# Mutating a nanobody against 2313_t:CDS:1

The target is the eukaryotic protein 2313_t:CDS:1.

Target sequence: MSEQQANNSTNTSQAADDKKEGAEHINLKVVGNDHNEVFFKIKRTTQLKKLMEAYCERQGKAMASVRFLYDGERIQAHHTPAELDMEDGDAIDVMVEQLGGAVSF

Starting nanobody, numbered sequentially: QVQLVESGGGLVQAGGSLRLSCGASGTVFNVHSVGWYRQASGKQRELVASIIGDDLMFYADSVKGRFTISRDNAKNTVYLQMNSLKPEDTAVYYCKASIFLRGRLYDYWGQGTQVTVSS

Modelled complex:
Amino acid sequence: MSEQQANNSTNTSQAADDKKEGAEHINLKVVGNDHNEVFFKIKRTTQLKKLMEAYCERQGKAMASVRFLYDGERIQAHHTPAELDMEDGDAIDVMVEQLGGAVSF
Amino acid sequence: QVQLVESGGGLVQAGGSLRLSCGASGTVFNVHSVGWYRQASGKQRELVASIIGDDLMFYADSVKGRFTISRDNAKNTVYLQMNSLKPEDTAVYYCKASIFLRGRLYDYWGQGTQVTVSS
């Protein structure tokens, strides 16, 4: 049993501080069908509806004209990053609604 | 009636850091959102980062990973932490707040603060 404790303590405190208690937010990128990327940081418990609305407003798109996918599965407005086990740096894909977009109100 | 006051601008060497602050000079009200915009000489004003409530933040691609927007609710102040600054970040930086007053949402702009990044 040796001096390894001092090294671990120093490295652990420097490397881990940002993630200890404040890892409530994650970074997500939203990738459009034109390969444009828009970057958001969101609290893991916030409904993704808020992000989807912000994306559509910035891009000049109607919510009904697109769908959002995570890992191939459609995101519902009530989903949260925590519910979908999203991780920092994950991507959300945006696709055009096939049935004429807004027809399915 | 409400005036936003930016502070923290200045001259800094490339690779350096600055923290901008946006505070209100009048009575503090429910802030819906705050955005930081910048305007370089000869260019249009562009959105750099925004915070909506305290749970959703947007960042322009040119500043992601280098700039962080945050809100201190106790001080009713919004900060833009700018790290790893580049000469291309040179601009006048403005804050814009959307504030809920007497049942209405109003937009307010600050007067701007100069950020100059020397190479």
């Amino acid at each position: 049993m040796s001096e390894q404790q001092a090294n671990n303590s120093t490295n652990t405190s420097q490397a881990a501080d940002d993630k200890k208690e404040g890892a409530e937010h994650i970074n997500l990128k939203v990738v459009g069908n034109d390969h444009n990327e828009v970057f958001f940081k969101i609290k893991r418990t916030t409904q993704l509806k808020k992000l989807m609305e912000a994306y559509c407003e910035r891009q000049g798109k109607a919510m009904a004209s697109v769908r959002f996918l995570y890992d191939g599965e459609r995101i519902q407005a009530h989903h949260t990053p925590a519910e979908l086990d999203m991780e920092d740096g994950d991507a959300i894909d945006v696709m055009v609604e096939q049935l004429g977009g807004a027809v399915s109100f | 009636q409400v005036q936003l006051v930016e502070s923290g601008g200045g001259l800094v060497q490339a690779g350096g850091s600055l923290r901008l602050s946006c505070g209100a000079s009048g009575t503090v009200f429910n802030v819906h959102s705050v955005g930081w915009y910048r305007q370089a000489s000869g260019k249009q004003r562009e959105l750099v980062a925004s915070i909506i409530g305290d749970d959703l933040m947007f960042y322009a691609d040119s500043v992601k990973g280098r700039f962080t927007i945050s809100r201190d609710n106790a001080k009713n102040t919004v900060y833009l932490q700018m790290n790893s600054l580049k000469p291309e970040d040179t601009a006048v930086y403005y804050c814009k707040a959307s504030i809920f007053l007497r049942g209405r949402l109003y937009d307010y702009w600050g007067q701007g603060t100069q950020v100059t990044v020397s190479s």

All structures and changes in binding here come from computation, not measurement.

## Round 1: I52F

The binder's I52, in CDR2, rests against K50 on a target helix. What does a larger, aromatic side chain do here?

Result: The mutant is predicted to bind far better and becomes the incumbent, the design to beat. F52 packs against target A54 and makes a backbone hydrogen bond to K50, while binder H32 gains a hydrogen bond to target E57. The ring probably seats the nanobody more snugly along the helix.

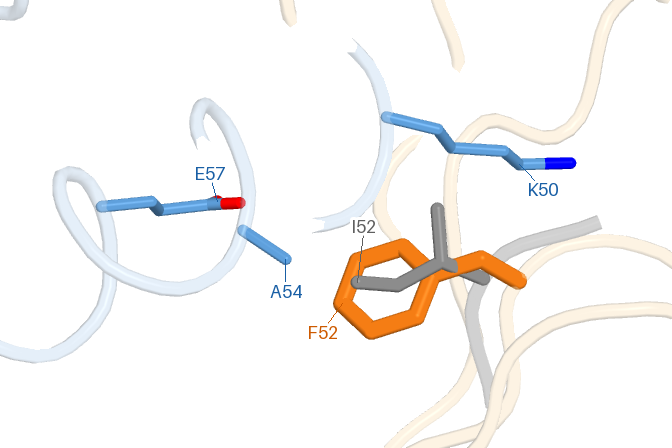
I52F near target K50, A54 and E57, with the old binder overlaid on the new pose (old side chain gray, new orange, target blue). Here and below, any dashes link polar atoms that lie close in one sampled model; the text goes by what most predictions agree on, which may be fewer bonds.

## Round 2: F58Y

In CDR2, F58 lies against V38 and F40 on a target strand. How does an added hydroxyl fare?

Result: Predicted binding is much worse. Y58 keeps both contacts and also packs against and hydrogen-bonds to target R58, but the bond from binder H32 to target E57 disappears. In this setting, the loss may outweigh the gain.

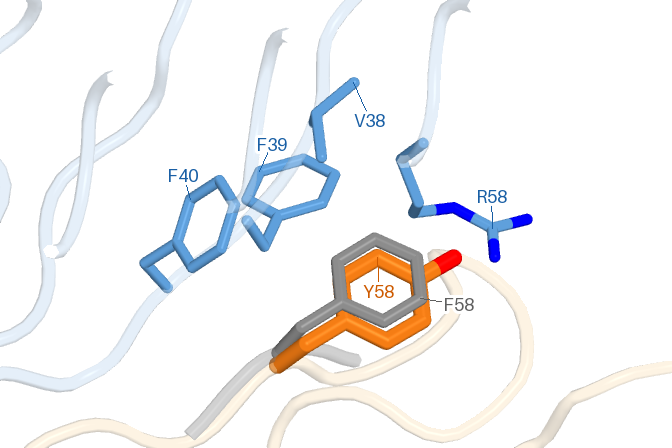
F58Y with target V38, F39, F40 and R58.

## Round 3: D55N

The binder's D55, in CDR2, touches target K43, T46 and K50. It pairs backbones with K43, hydrogen-bonds to T46 and forms a salt bridge with K50. What happens when its acid becomes an amide?

Result: This mutant is predicted to bind far worse. No reliable pose emerges, so although asparagine cannot form a salt bridge, the drop cannot be pinned on charge alone.

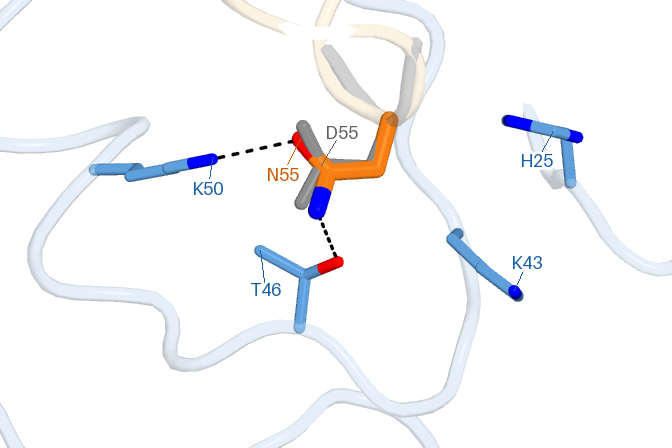
D55N with target H25, K43, T46 and K50.

## Round 4: M57E

Binder M57, in CDR2, touches target H25 and K41 and pairs backbones with K41. Does a negative charge matter here?

Result: Predicted binding is about the same, and M57 stays. The pose shifts and the H25 contact goes, but the glutamate keeps both interactions with K41. The backbone bond probably matters more than the side chain.

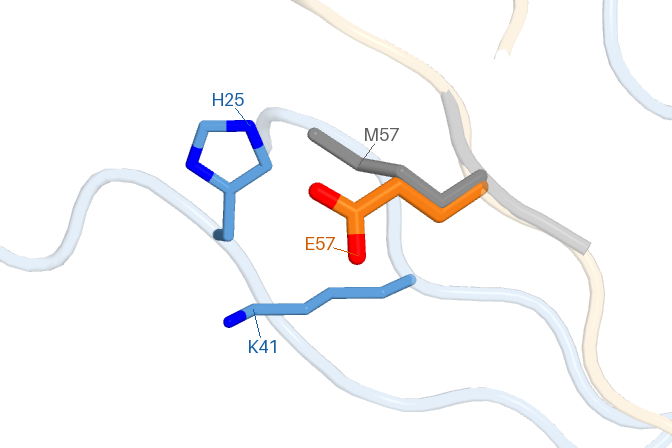
M57E with target H25 and K41.

## Round 5: D55E

Binder D55 sits among target K43, T46 and K50. What if it keeps its charge but grows by one carbon?

Result: The longer acid is predicted to bind much worse. The salt bridge and backbone pairing survive, but the T46 hydrogen bond and K50 packing do not. Binder H32 and F52 also lose their hydrogen bonds, suggesting a disturbed fit along the helix.

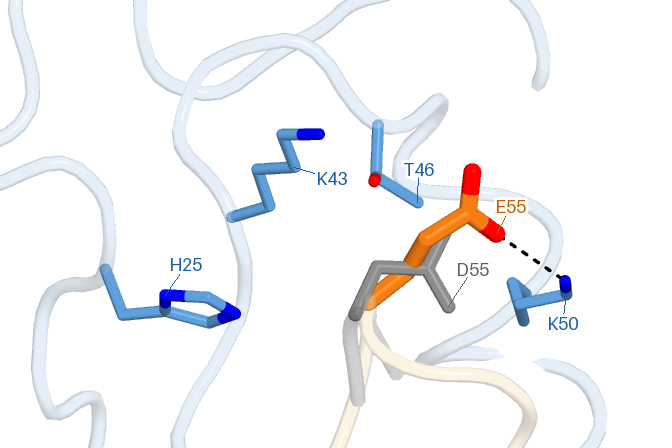
D55E with target H25, K43, T46 and K50.

## Round 6: H32K, F52I, F58Y and L101R

Binder H32, in CDR1, bonds to target E57; F52 contacts target K50 and A54; F58 meets target V38 and F40. L101, in CDR3, has no steady partner. How do these mutations fare together?

Result: The combination is predicted to bind far worse and has no dependable pose. Undoing round 1 is a plausible cause, but no mutation is isolated.

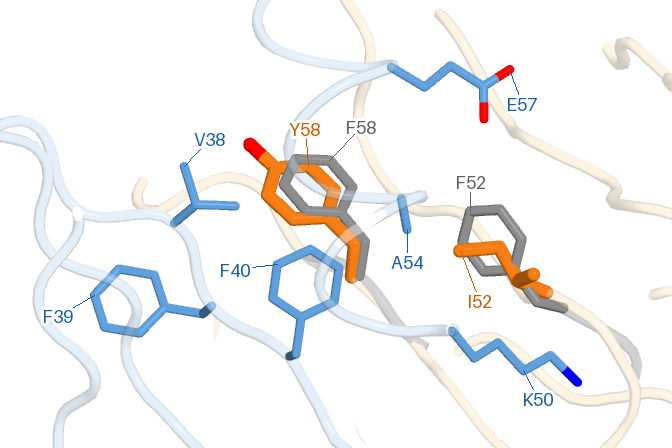
F58Y and F52I overlaid on the earlier pose, with target V38, F39, F40, K50, A54 and E57.

## Round 7: Y59M

Y59, in CDR2, shares a backbone hydrogen bond with target F39. What follows from exchanging its ring for a flexible chain?

Result: Predicted binding barely changes, so Y59 remains. Methionine makes the same bond, which needs no side-chain atoms and probably explains the tolerance.

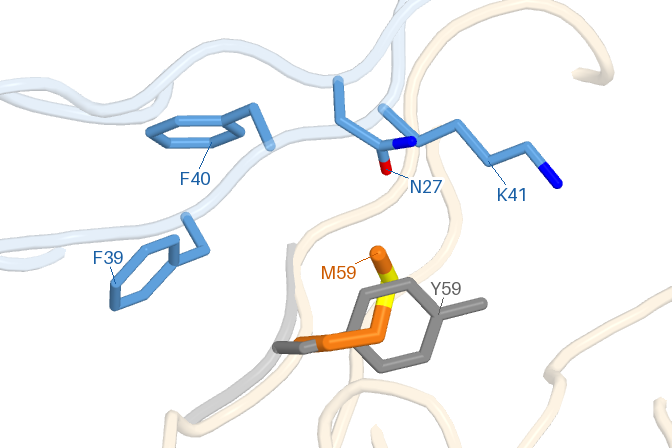
Y59M with target N27, F39, F40 and K41.

## Round 8: F29S, H32K, S33D and F58Y

In CDR1, F29 and S33 lack steady target contacts, while H32 bonds to target E57. Binder F58 touches target V38 and F40. What does this set do?

Result: It is predicted to bind better, and all four mutations enter the incumbent. K32 forms a salt bridge with E57, Y58 adds packing and a hydrogen bond to target R58, and S29 and D33 have no steady partners. Unlike in round 2, tyrosine arrives with the link to E57 intact. That may explain the difference, though no mutation can take sole credit.

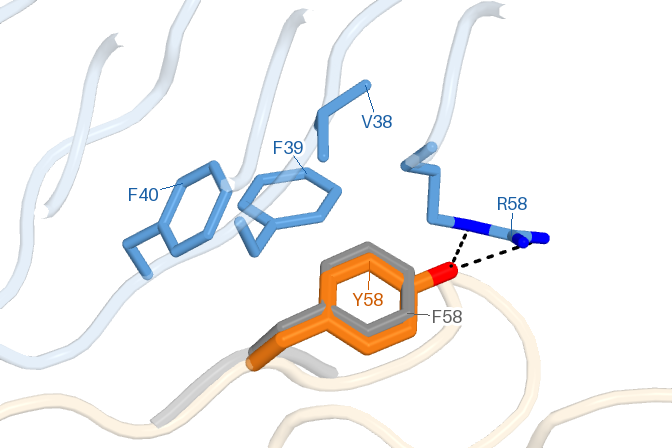
F58Y with target V38, F39, F40 and R58.

## Round 9: D55Y

Binder D55 still contacts target K43, T46 and K50. How does a large, neutral ring fare here?

Result: Predicted binding is roughly unchanged, and D55 is kept. Y55 touches all three and preserves the backbone pairing, but loses the T46 hydrogen bond and K50 salt bridge; binder F52 loses its bond to K50 too. A new salt bridge from binder D54 to target K43 may compensate.

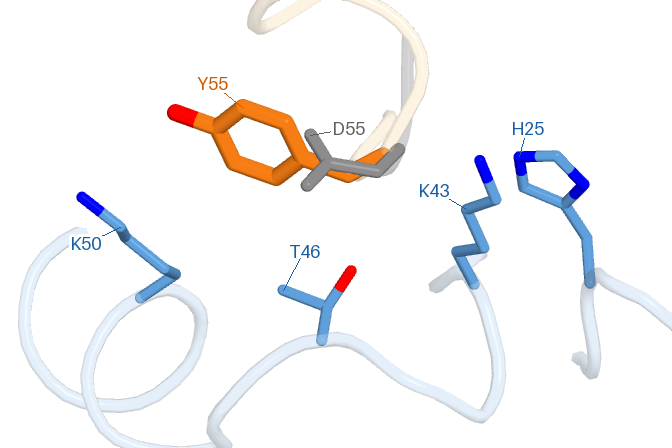
D55Y with target H25, K43, T46 and K50.

## Round 10: K32Y, D54F, L56W and Y58W

Binder K32 pairs with target E57, D54 makes a backbone hydrogen bond to target H25, and Y58 meets target V38, F40 and R58. L56, in CDR2, nestles among target F40, I42, K50 and L51. What happens with large aromatics at all four?

Result: The design is predicted to bind much worse, with no trustworthy pose. Crowding is possible, but the mutations cannot be judged separately.

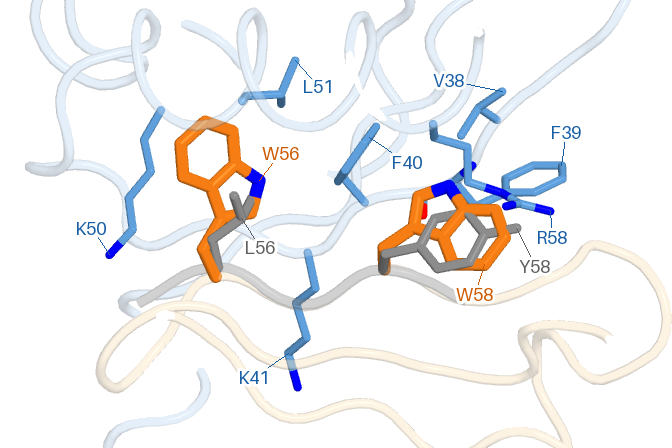
L56W and Y58W overlaid on the earlier pose, with target V38, F39, F40, K41, K50, L51 and R58.

## Round 11: G53A, D54S, D55E and L56V

Binder G53 grazes target K50 and D54 bonds to target H25. D55 and L56 contact the target around K43 and F40, respectively. How does reworking this CDR2 stretch turn out?

Result: Predicted binding becomes far worse. V56 keeps leucine's partners, but A53 has none, S54 trades H25 for K50, and E55 is left with only a salt bridge to K43. Binder F52 loses its hydrogen bond as well. Together, the mutations probably distort the loop's fit.

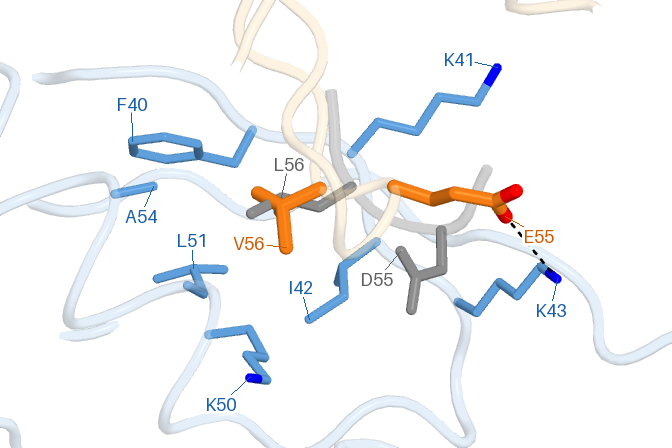
L56V and D55E with target F40, K41, I42, K43, K50, L51 and A54.

## Round 12: R104I

R104, in CDR3, makes no steady contact with the target. Does replacing its charge with a hydrophobic group matter?

Result: The mutant is predicted to bind better and takes over as the incumbent. I104 has no steady partner either, so contacts do not explain the gain.

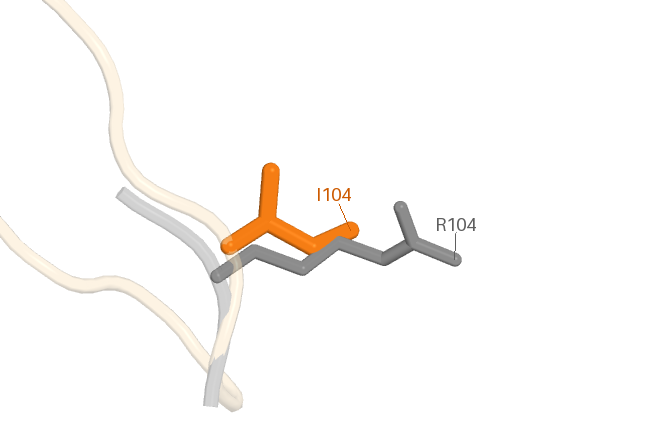
R104I, with no target residue close enough to draw.

## Round 13: D33S, S50A, G53L and L56I

Binder D33 and S50 lack steady partners, G53 brushes target K50, and L56 contacts target F40, I42, K50 and L51. What do these mutations do together?

Result: Much worse binding is predicted, and the pose is uncertain. Leucine at 53 or different branching at 56 could strain the loop, but neither is tested alone.

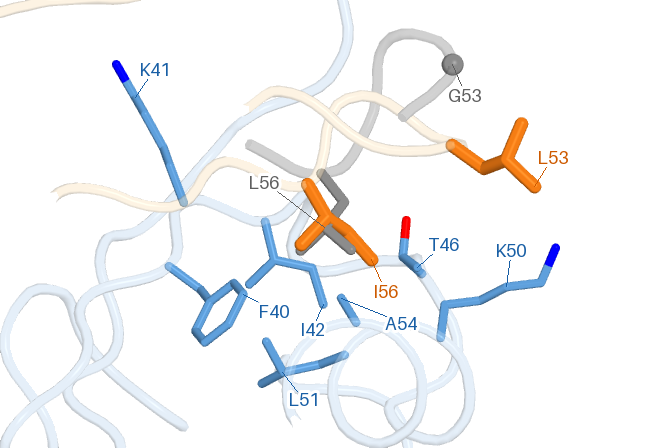
L56I and G53L with target F40, K41, I42, T46, K50, L51 and A54.

## Round 14: L56D

Binder L56 lies between the target's strand and helix, with K50 among its neighbours. How does an acid fare here?

Result: It is predicted to bind far worse, without a reliable pose. Burying a charge beside target F40, I42 and L51 probably costs more than the lysine could repay.

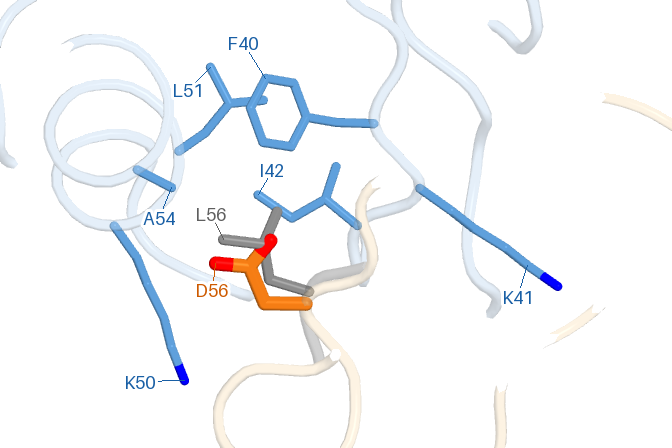
L56D overlaid on the earlier pose, with target F40, K41, I42, K50, L51 and A54.

## Round 15: K32Y

Binder K32 forms a salt bridge with target E57. What changes with tyrosine?

Result: The mutant is predicted to bind worse. Y32 touches and hydrogen-bonds to E57, but a neutral hydroxyl seems a weaker partner for this acid than a positive charge.

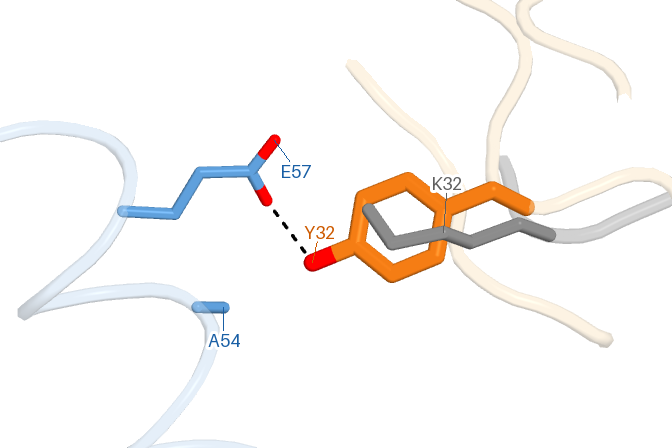
K32Y with target A54 and E57.

## Round 16: F52G

Binder F52 packs against target A54 and makes a backbone hydrogen bond to K50. What follows from removing its side chain?

Result: Predicted binding gets much worse. G52 has no steady contact. Binder D54 moves against target K50 and loses H25, D55 loses its backbone pairing with K43, and framework L47 leaves target R58. The ring apparently helps position its surroundings.

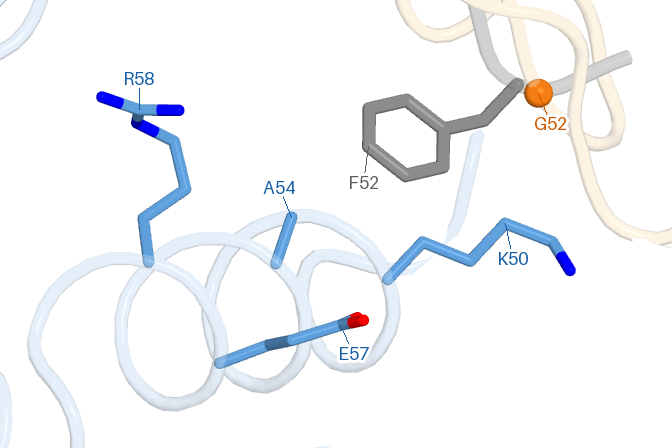
F52G with target K50, A54, E57 and R58.

## Round 17: L56H

Binder L56 occupies the pocket of target F40, I42, K50 and L51. How does an imidazole ring fare there?

Result: Histidine is predicted to bind far worse and yields no dependable pose. Its polar nitrogens probably find few partners in this oily pocket.

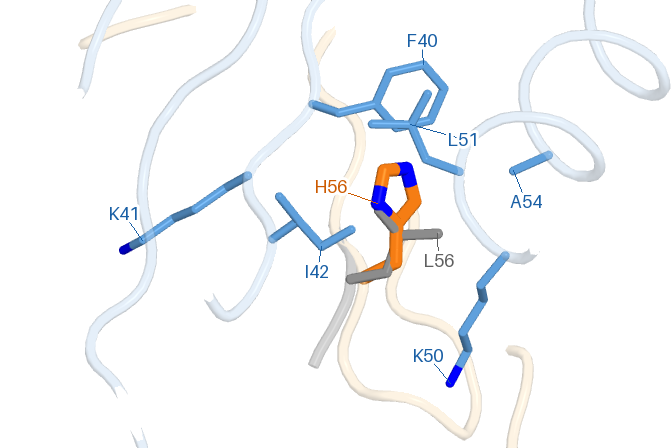
L56H overlaid on the earlier pose, with target F40, K41, I42, K50, L51 and A54.

## Round 18: L56P

Binder L56 fills that pocket between two residues that pair backbones with target K43 and K41. What does proline do?

Result: The prediction is much worse binding, with an uncertain pose. Proline is shorter and constrains the backbone, so it may both underfill the pocket and disturb the pairing.

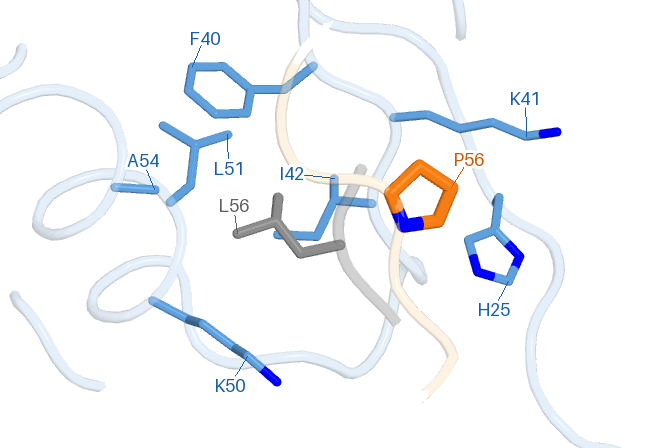
L56P overlaid on the earlier pose, with target H25, F40, K41, I42, K50, L51 and A54.

## Round 19: L56K

Binder L56 touches three hydrophobic target residues and K50. What about a long chain with a positive tip?

Result: Lysine is predicted to bind far worse, and no reliable pose appears. Its charge would probably be costly to bury, especially beside target K50.

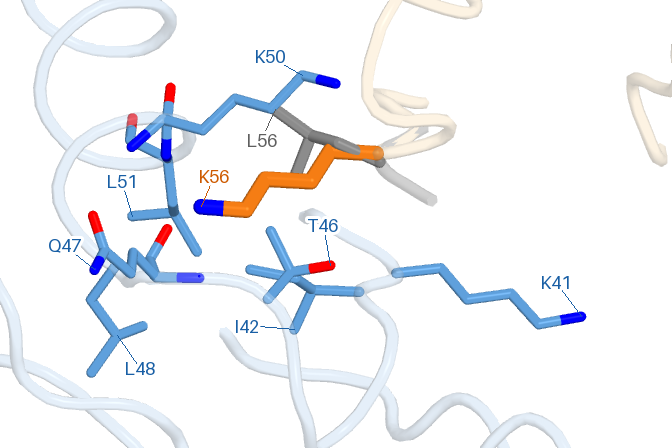
L56K overlaid on the earlier pose, with target K41, I42, T46, Q47, L48, K50 and L51.

## The final design

The round 12 incumbent is the best overall, carrying F29S, H32K, S33D, I52F, F58Y and R104I. It is predicted to bind far better than the starting nanobody, and its interface is modelled with confidence.

Final sequence: QVQLVESGGGLVQAGGSLRLSCGASGTVSNVKDVGWYRQASGKQRELVASIFGDDLMYYADSVKGRFTISRDNAKNTVYLQMNSLKPEDTAVYYCKASIFLRGILYDYWGQGTQVTVSS

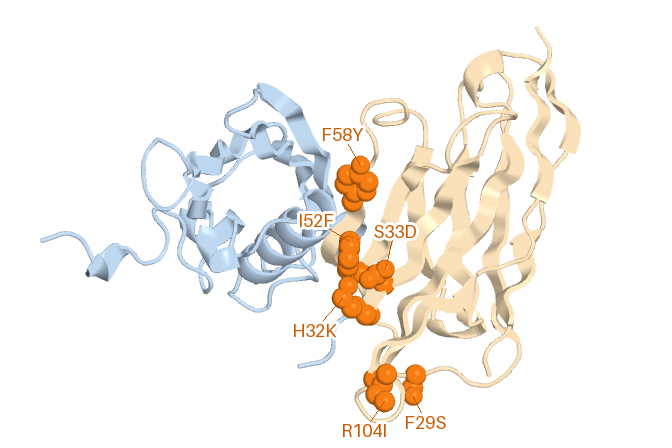
The final complex, with the target pale blue, the binder pale orange and mutated side chains as orange spheres.

## What this target wants

The predictions favor a CDR2 whose backbone pairs with target K43, K41 and F39 through binder positions 55, 57 and 59. The last two each tolerate the substitution tried. Framework L47 touches target R58, and framework D61 and K64 touch F39, though none is tested by mutation.

Along the helix, the predictions favor phenylalanine at binder position 52 against target A54, and lysine at 32 opposite target E57. Aspartate suits 55, where tyrosine does about as well in a later design. Position 58 covers target V38 and F40 with an aromatic ring, but tyrosine there is favored only alongside the CDR1 mutations, and its bond to target R58 is absent from the final model. Isoleucine at 104 helps for unexplained reasons.

Above all, the predictions favor keeping leucine at binder position 56 in the hydrophobic pocket. They argue against charged residues, histidine or proline there, against shrinking 52, and against asparagine or glutamate at 55.